The target is an MPN domain-containing protein from Agaricomycetes, possibly a single domain of it.

Target sequence: MQNGISRPPRPPSPGSRILSADQIKSDDADTVFKKTELKVTHVPDDLTTRFLSIASLNTDKHKETCGLLLGKKGRLQDVDIYKVTDLVIPKQRSASDSCLMVEDEVTVYGEERNLITLGWIHTHPHSSCFMTSSDMHILANFQRHLPEFFAIICSPNHYPETGVFRLTDPPGLKRVMTCKDTDPLHSHKHQLPLYTDADKGHIVFVSETLPTIADLR

Starting minibinder sequence: PKVKDYGIESENQKLFLEMVEDNEDDILDYLEDNKKDIKKALKKAKTLKAKVKVLLDMVIYRYGDEGELMSDEPDEAAGKFLAEFFKDFLDSI

Here is the predicted structure of the unmutated complex.
Amino acid sequence: MQNGISRPPRPPSPGSRILSADQIKSDDADTVFKKTELKVTHVPDDLTTRFLSIASLNTDKHKETCGLLLGKKGRLQDVDIYKVTDLVIPKQRSASDSCLMVEDEVTVYGEERNLITLGWIHTHPHSSCFMTSSDMHILANFQRHLPEFFAIICSPNHYPETGVFRLTDPPGLKRVMTCKDTDPLHSHKHQLPLYTDADKGHIVFVSETLPTIADLR
Amino acid sequence: PKVKDYGIESENQKLFLEMVEDNEDDILDYLEDNKKDIKKALKKAKTLKAKVKVLLDMVIYRYGDEGELMSDEPDEAAGKFLAEFFKDFLDSI
Repeated sequence: MQNGISRPPRPPSPGSRILSADQIKSDDADTVFKKTELKVTHVPDDLTTRFLSIASLNTDKHKETCGLLLGKKGRLQDVDIYKVTDLVIPKQRSASDSCLMVEDEVTVYGEERNLITLGWIHTHPHSSCFMTSSDMHILANFQRHLPEFFAIICSPNHYPETGVFRLTDPPGLKRVMTCKDTDPLHSHKHQLPLYTDADKGHIVFVSETLPTIADLR
Repeated sequence: PKVKDYGIESENQKLFLEMVEDNEDDILDYLEDNKKDIKKALKKAKTLKAKVKVLLDMVIYRYGDEGELMSDEPDEAAGKFLAEFFKDFLDSI
């Protein structure tokens, strides 16, 4: 159970409850190797509360807010980890179901401070906590460059309020990256889940740190 | 309840609710497994509509690949289906 966040586990999609032996062996083996190779990533446990406070005016206007989570490598008992240290809110165009950010600002911010872009965070002011097709395409663009990359979705008027996700790899990352349909409302249909709970894997919320907040809007 | 017995106008909501109908046992088991957390979440929900919303949100979370089908609020017919679908669970709390 993760400190500060309580939500039900994310199960597989309904059509994948009974997996064939071929599907199970191939997908599970690849997933297991990738999960065991992912660096543990520490996230301040007050991060989502702070983000929701910063986002509250947009949320009251039924508009999304987005940001990027930056950090650095660290060590824990001779094992390399990542530590999220900064929440960066770049200039952005926000709507009820989208948030387009000026990523160049975050790149400059990170380069000046020797920080790695580790995660993405955004609000769903109207919808519950799930990854839309658009969300999955955005996440795939990041996760293909850093396997540890993750997304936090905050749905302040829904239960559960937050979700911490990564694309499954396999099959989610590959299937989203090979999908040519960029329509944010299209469906990615298949029997195996496209994404999973990252906080049941390599993402750990910790109480020992406070994030630096850079609101560049 | 059967989706065909309700006059659901949205094709997307109809597809989502057909998935709900087809997975009734799994969904009800999921709700039972999380009953304590659901009781806490329902303390702020004073109306049947609000309670159904909490449970619908949990189903969308569980079946997230299909969540876009129900991204808008349920229409009246979809709401009636969901209220009937969740009725026995809500009575048991």

All structures and binding effects described here are computed rather than measured.

## Mutant 1: D57T+D65W

The binder replacements D57T+D65W are predicted to destabilize the complex severely. Originally, D57 in helix 2 rests against target S128 and hydrogen-bonds to target H158 and the backbone of Y159, while D65 in helix 3 bonds to the backbone of target L194. The mutant cannot be placed on the target with confidence. Losing these carboxylates is a plausible cause, but the blame cannot be divided between them. The starting design remains the template, meaning the best design so far, from which each mutant is made.

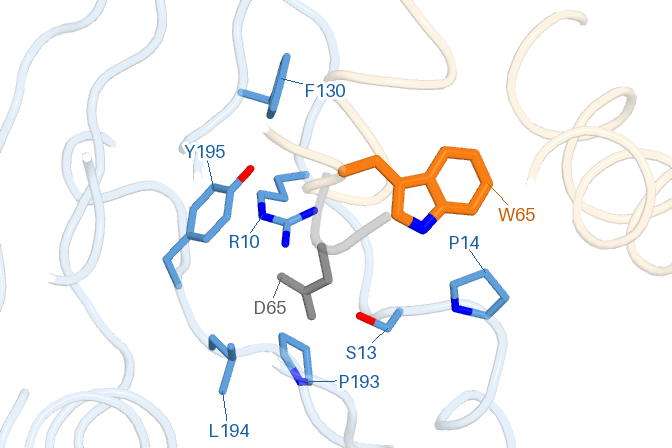
D65W laid onto the template's pose near target P193, L194 and Y195, with the old side chain gray, the new one orange and target residues blue. The close-ups each come from a single predicted structure, whose polar contacts are dashed; the discussion ignores those that don't recur across predictions.

## Mutant 2: Y61V

Y61V is predicted to be very harmful. The binder's Y61, in helix 2, lies against target R7, P8, R10, C129, P160 and F165, and hydrogen-bonds to R7 and D197. With valine, no reliable arrangement of the complex emerges. This short, branched side chain probably cannot fill the ring's space, and it has no hydroxyl to offer. Tyrosine stays.

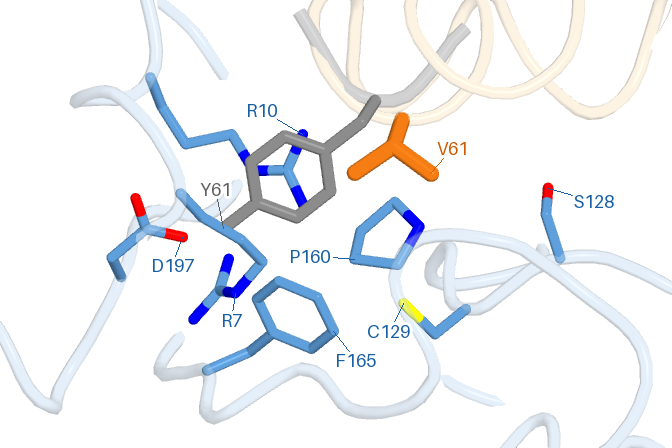
Y61V with target R7, C129, P160, F165 and D197.

## Mutant 3: D26P

D26P is predicted to be harmless, but brings no gain and is not kept. Neither residue at this helix 1 position makes lasting contact with the target. The binder shifts, its M58 leaves target P8, and its Y61 loses the bond to target R7 and the contact with R10. The unchanged outcome suggests that these links to the target's N-terminal stretch contribute little.

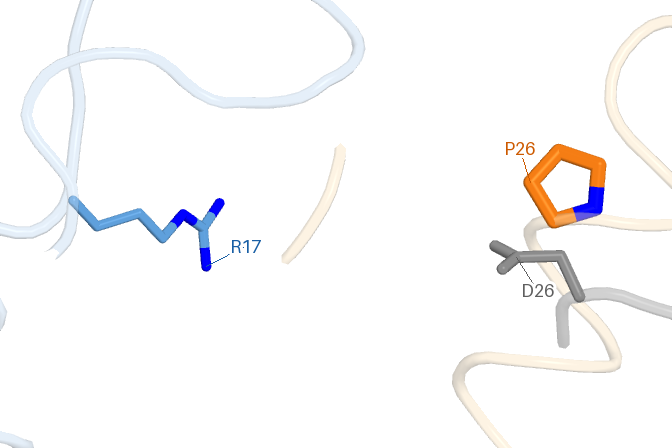
D26P with target R17.

## Mutant 4: Y63D

The Y63D mutant is predicted to bind more weakly. Y63, in the binder's loop after helix 2, only grazes target R10, whereas the aspartate settles against target P14. These contacts do not explain the loss, although the aromatic ring may help to shape the binder's own loop. The template is unchanged.

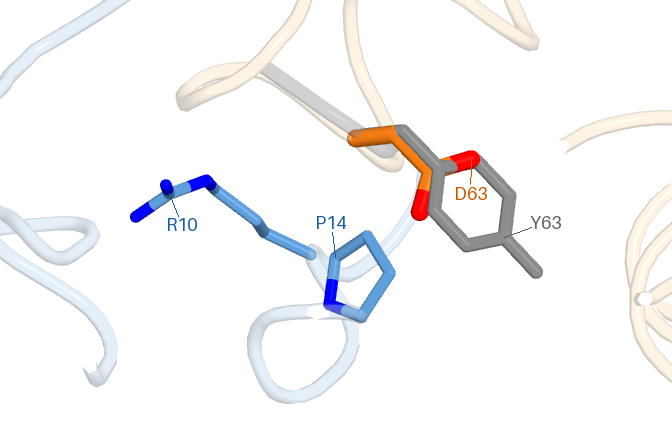
Y63D with target R10 and P14.

## Mutant 5: E66W

E66W is predicted to stabilize the complex. The glutamate in binder helix 3 has no regular partner on the target, but the tryptophan reaches target H188. A broad indole ring is well suited to lying against a histidine, and this added surface probably accounts for the gain, even though binder Y61 loses touch with target R10. This mutant becomes the template.

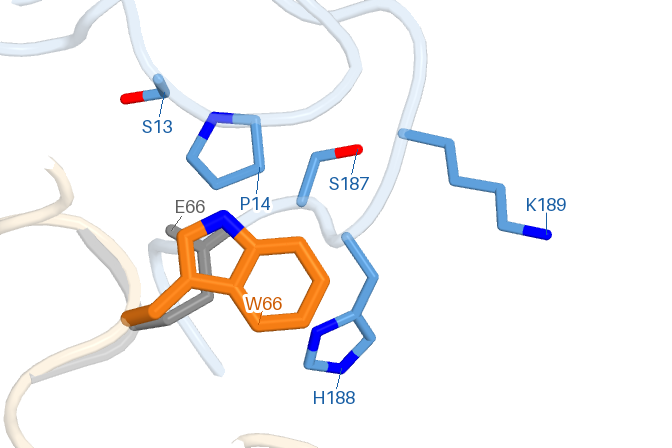
E66W with target S187, H188 and K189.

## Mutant 6: R62Q

The predicted effect of R62Q is neutral. The arginine in binder helix 2 leans on target P11, and the shorter glutamine finds no lasting contact. Neither that contact nor the positive charge therefore seems important. With nothing gained, the template keeps R62.

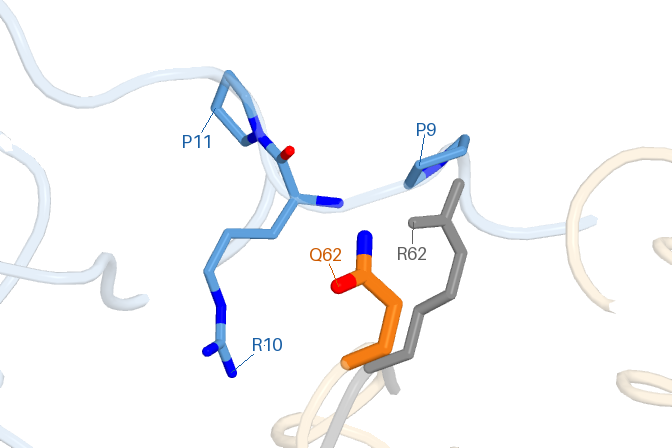
R62Q with target P9, R10 and P11.

## Mutant 7: Y61M

Y61M is predicted to destabilize the complex greatly and is dropped. In the current template, Y61 sits against target C129, P160 and F165 and hydrogen-bonds to D197. Methionine preserves those nonpolar contacts and also touches target R7, but the bond to D197 is gone. Hydrophobic bulk alone appears insufficient here: the site probably needs the hydroxyl, the flat ring that positions it, or both.

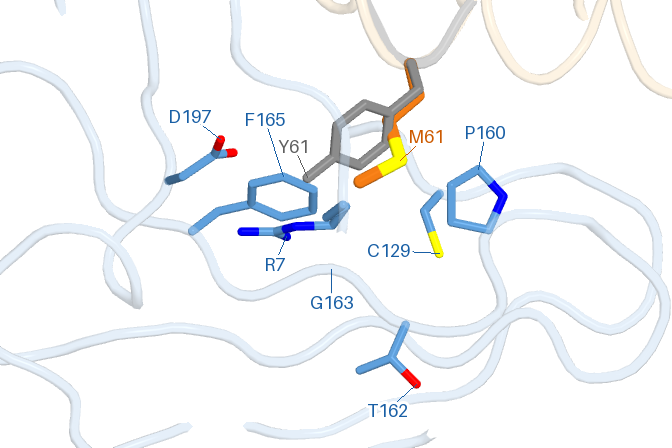
Y61M with target R7, C129, P160, F165 and D197.

## Mutant 8: Y61W

With Y61W, the design is predicted to bind far more weakly. Tryptophan retains the contacts with target C129, P160 and F165 and adds R7 and G163, yet it too lacks the bond to D197. The binder also moves, so that its E68 no longer rests on target F130 and S133. Aromatic character is apparently not enough either, and the larger ring may displace other parts of the interface. Y61 is retained.

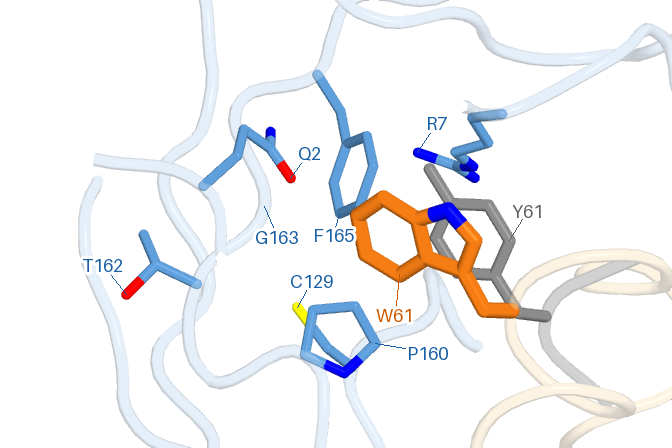
Y61W with target R7, C129, P160, G163 and F165.

## Mutant 9: M19S

M19S is predicted to be harmful and is set aside. Neither side chain at this helix 1 position holds on to the target, but the binder shifts and its D65 loses both its packing and its hydrogen bond with target L194. The effect looks indirect. Methionine may support the binder's fold in a way that a small, polar serine cannot.

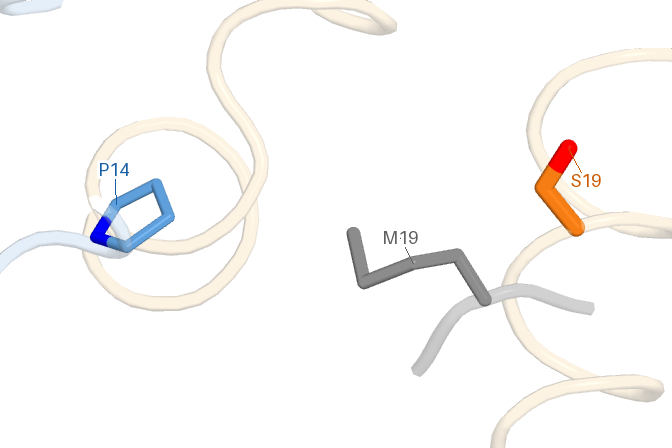
M19S with target P14.

## Mutant 10: G67N

For G67N, the predicted effect is strongly negative. G67, in binder helix 3, just brushes target F130, and with asparagine the binder has no dependable placement. Glycine lacks a side chain, so its value may lie in allowing a close approach to the target or between the binder's own helices. The template keeps it.

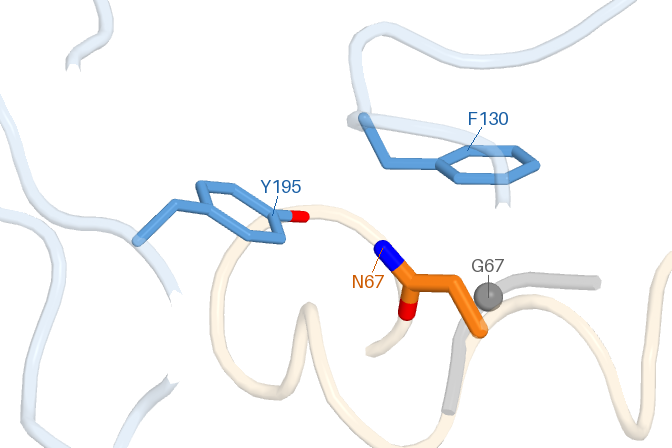
G67N with target F130 and Y195.

## Mutant 11: V54A

V54A is predicted to destabilize the complex. The valine in binder helix 2 presses against the ring of target Y159, which alanine hardly reaches. The binder moves and its L69 picks up target H188, but this apparently does not make up for the lost nonpolar cover on the tyrosine. Valine stays.

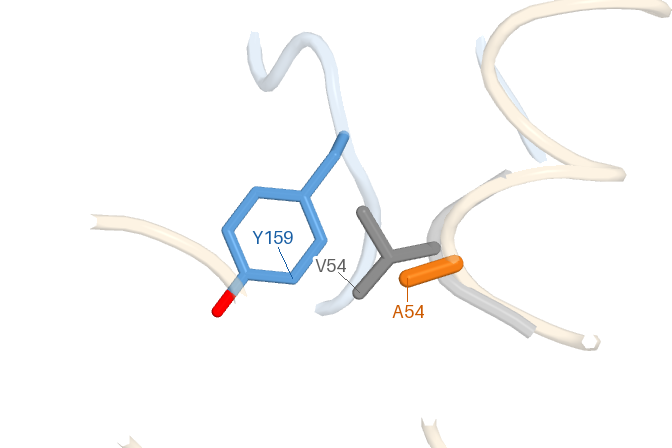
V54A with target Y159.

## Mutant 12: E68L

E68L is predicted to be very harmful and is discarded. E68, in binder helix 3, lies along target F130, T132 and S133 and hydrogen-bonds to the S133 backbone. Leucine still meets F130 and T132, but its hydrocarbon side chain cannot accept a hydrogen bond. The binder shifts, and its Y61 loses the bond to target D197. The glutamate thus seems to act as an anchor that also keeps other contacts aligned.

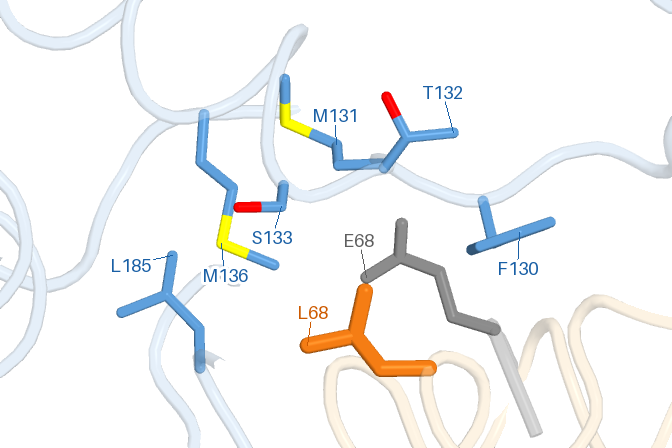
E68L with target F130, T132 and S133.

## Mutant 13: D57Y

The D57Y mutant is predicted to bind much more weakly. The template's D57 fits against target S128 and H158 and bonds to the backbone of Y159. Tyrosine instead touches target S128 and F130, without that bond, and the binder takes up a different position altogether. A compact carboxylate probably suits this target loop, where a bulky ring cannot reproduce its geometry. The aspartate is kept.

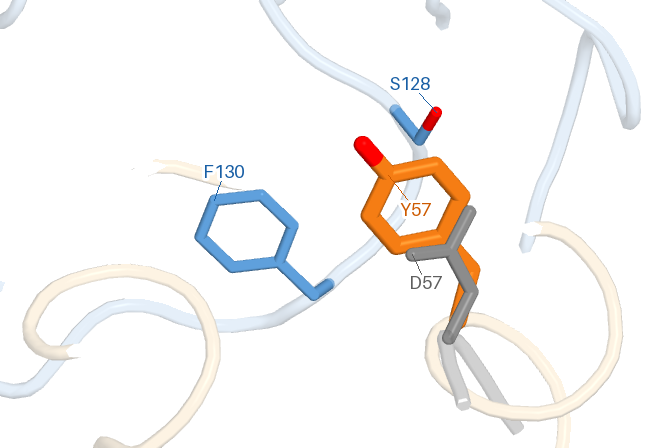
D57Y with target S128 and F130, with the old binder laid onto the new pose.

## Mutant 14: G67T

G67T is predicted to destabilize the complex severely and is not adopted. Where the binder's glycine lightly touched target F130, threonine leaves no trustworthy model of the complex. Since asparagine behaves the same way despite its different shape, the likely lesson is that position 67 has very little room for a side chain.

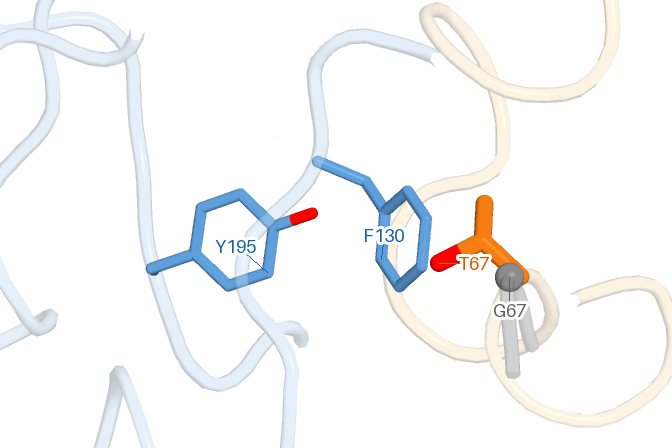
G67T with target F130 and Y195.

## Mutant 15: M19W+Y61N

The predicted effect of M19W+Y61N is strongly negative. The binder's W19 makes only a glancing contact with target P11, where methionine had no steady partner. Its N61 keeps target P160, bonds to the backbone of C129 and uses its own backbone to bond to R10, but gives up F165 and D197. As the binder shifts, its D57 swaps packing for a hydrogen bond at target S128, which its I60 now touches too. The new bonds apparently cannot stand in for tyrosine, though W19 may share the blame. Neither replacement is kept.

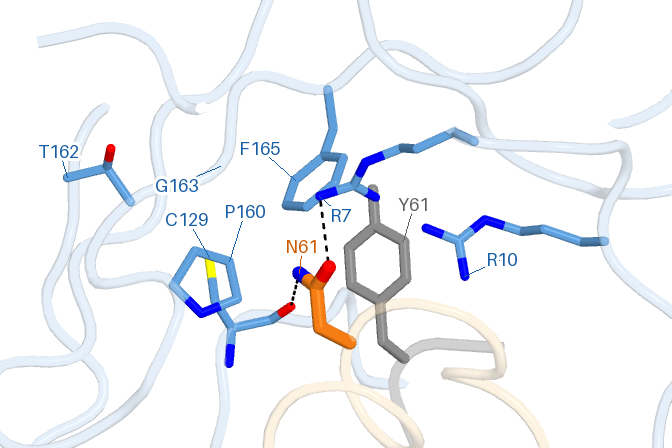
Y61N with target R10, C129, P160 and F165.

## Mutant 16: D37R+S71I

D37R+S71I is predicted to be helpful. In binder helix 1, D37 scarcely reaches target Y159, whereas the longer arginine hydrogen-bonds to it. In the loop after helix 3, S71 has no regular target contact, and isoleucine skims target S127. The new hydrogen bond is an appealing explanation, but the binder also shifts and neither replacement is tested alone, so the credit belongs to the pair. Both enter the template.

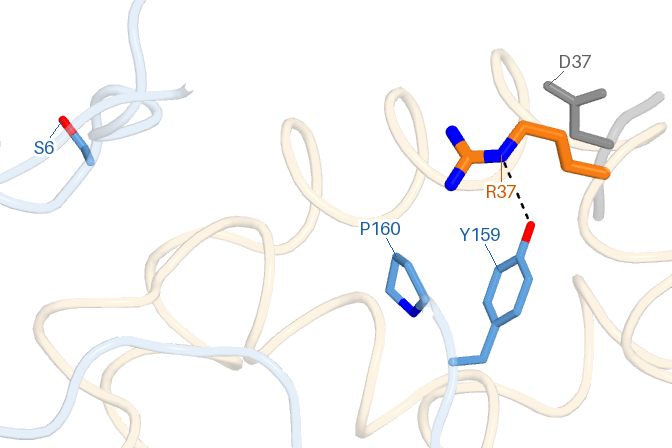
D37R with target S6, Y159 and P160.

## Mutant 17: D65W

D65W, this time on its own, is predicted to be harmful. The binder's D65 rests on target P193 and L194 and bonds to the L194 backbone. Tryptophan abandons these for target P8, P9, P11 and P12. In the shifted complex, binder M19 also meets target P11, and the backbone of binder Y61 bonds to target R17. Aromatic rings often pair well with prolines, but here that seems a poor trade for the hold on L194. The template stays as it is.

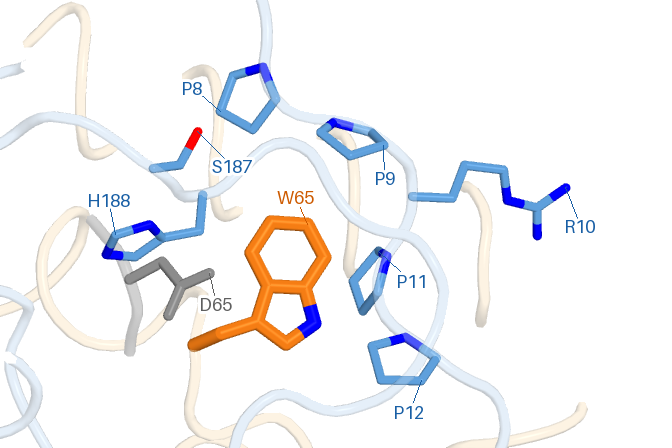
D65W with target P8, P9, P11 and P12.

## Mutant 18: D65E

The D65E mutant is predicted to bind more tightly and becomes the template. Glutamate keeps the aspartate's contacts with target P193 and L194, including the hydrogen bond, and also reaches target Y195 as the binder adjusts its position. Its extra methylene group probably extends the packing while leaving the carboxylate free to accept the backbone bond.

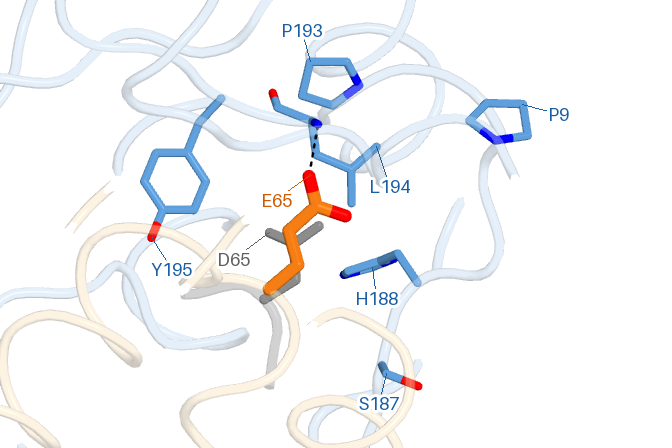
D65E with target P193, L194 and Y195.

## The resulting design

The best design overall is mutant 18, which carries D37R+D65E+E66W+S71I. It is predicted to bind far more tightly than the starting design, and its interface is modelled with confidence.

Final sequence: PKVKDYGIESENQKLFLEMVEDNEDDILDYLEDNKKRIKKALKKAKTLKAKVKVLLDMVIYRYGEWGELMIDEPDEAAGKFLAEFFKDFLDSI

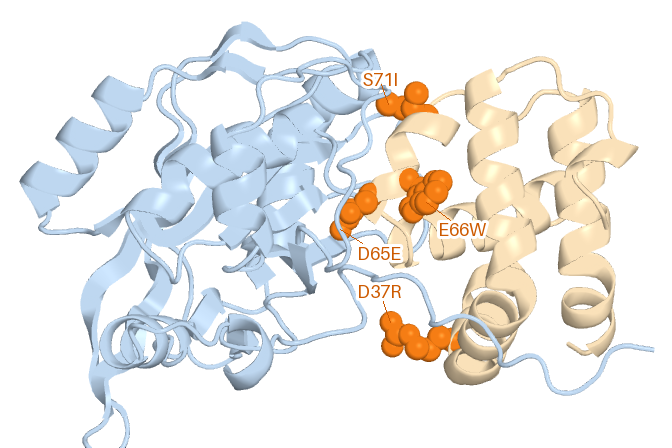
The whole final complex, with the target pale blue, the binder pale orange and the side chains that differ from the start as orange spheres.

## What this target wants from a binder

The predictions favor an interface carried by binder helices 2 and 3. Helix 2 needs tyrosine at 61, with its ring against target C129, P160 and F165 and its hydroxyl bonded to D197. A compact aspartate at 57 suits target H158 and the Y159 backbone, and position 54 needs enough nonpolar bulk, as in valine, to cover the Y159 ring. The binder's A41 and M58 also meet target Y159, its K53 bonds to N157 and H158, and its I60 rests on F130, though these positions are untested.

In helix 3, the predictions favor glutamates at 65 and 68, bonded to the backbones of target L194 and S133 respectively, with glycine at 67. They also favor tryptophan at 66 and, outside this helix, the pairing of R37 with I71. None of those three is among the final model's steady contacts, so how they help is less certain.

The changes to avoid are replacing the binder's Y61, even with another large hydrophobic residue, crowding position 67, and exchanging the carboxylates at 57, 65 or 68 for bulky hydrophobic groups. Small polar residues at 19 and 63 are also disfavored, although M19 makes no steady contact with the target. Across these mutants, added contact surface is predicted to help only when the hydrogen bonds to the target's backbone and to D197 survive.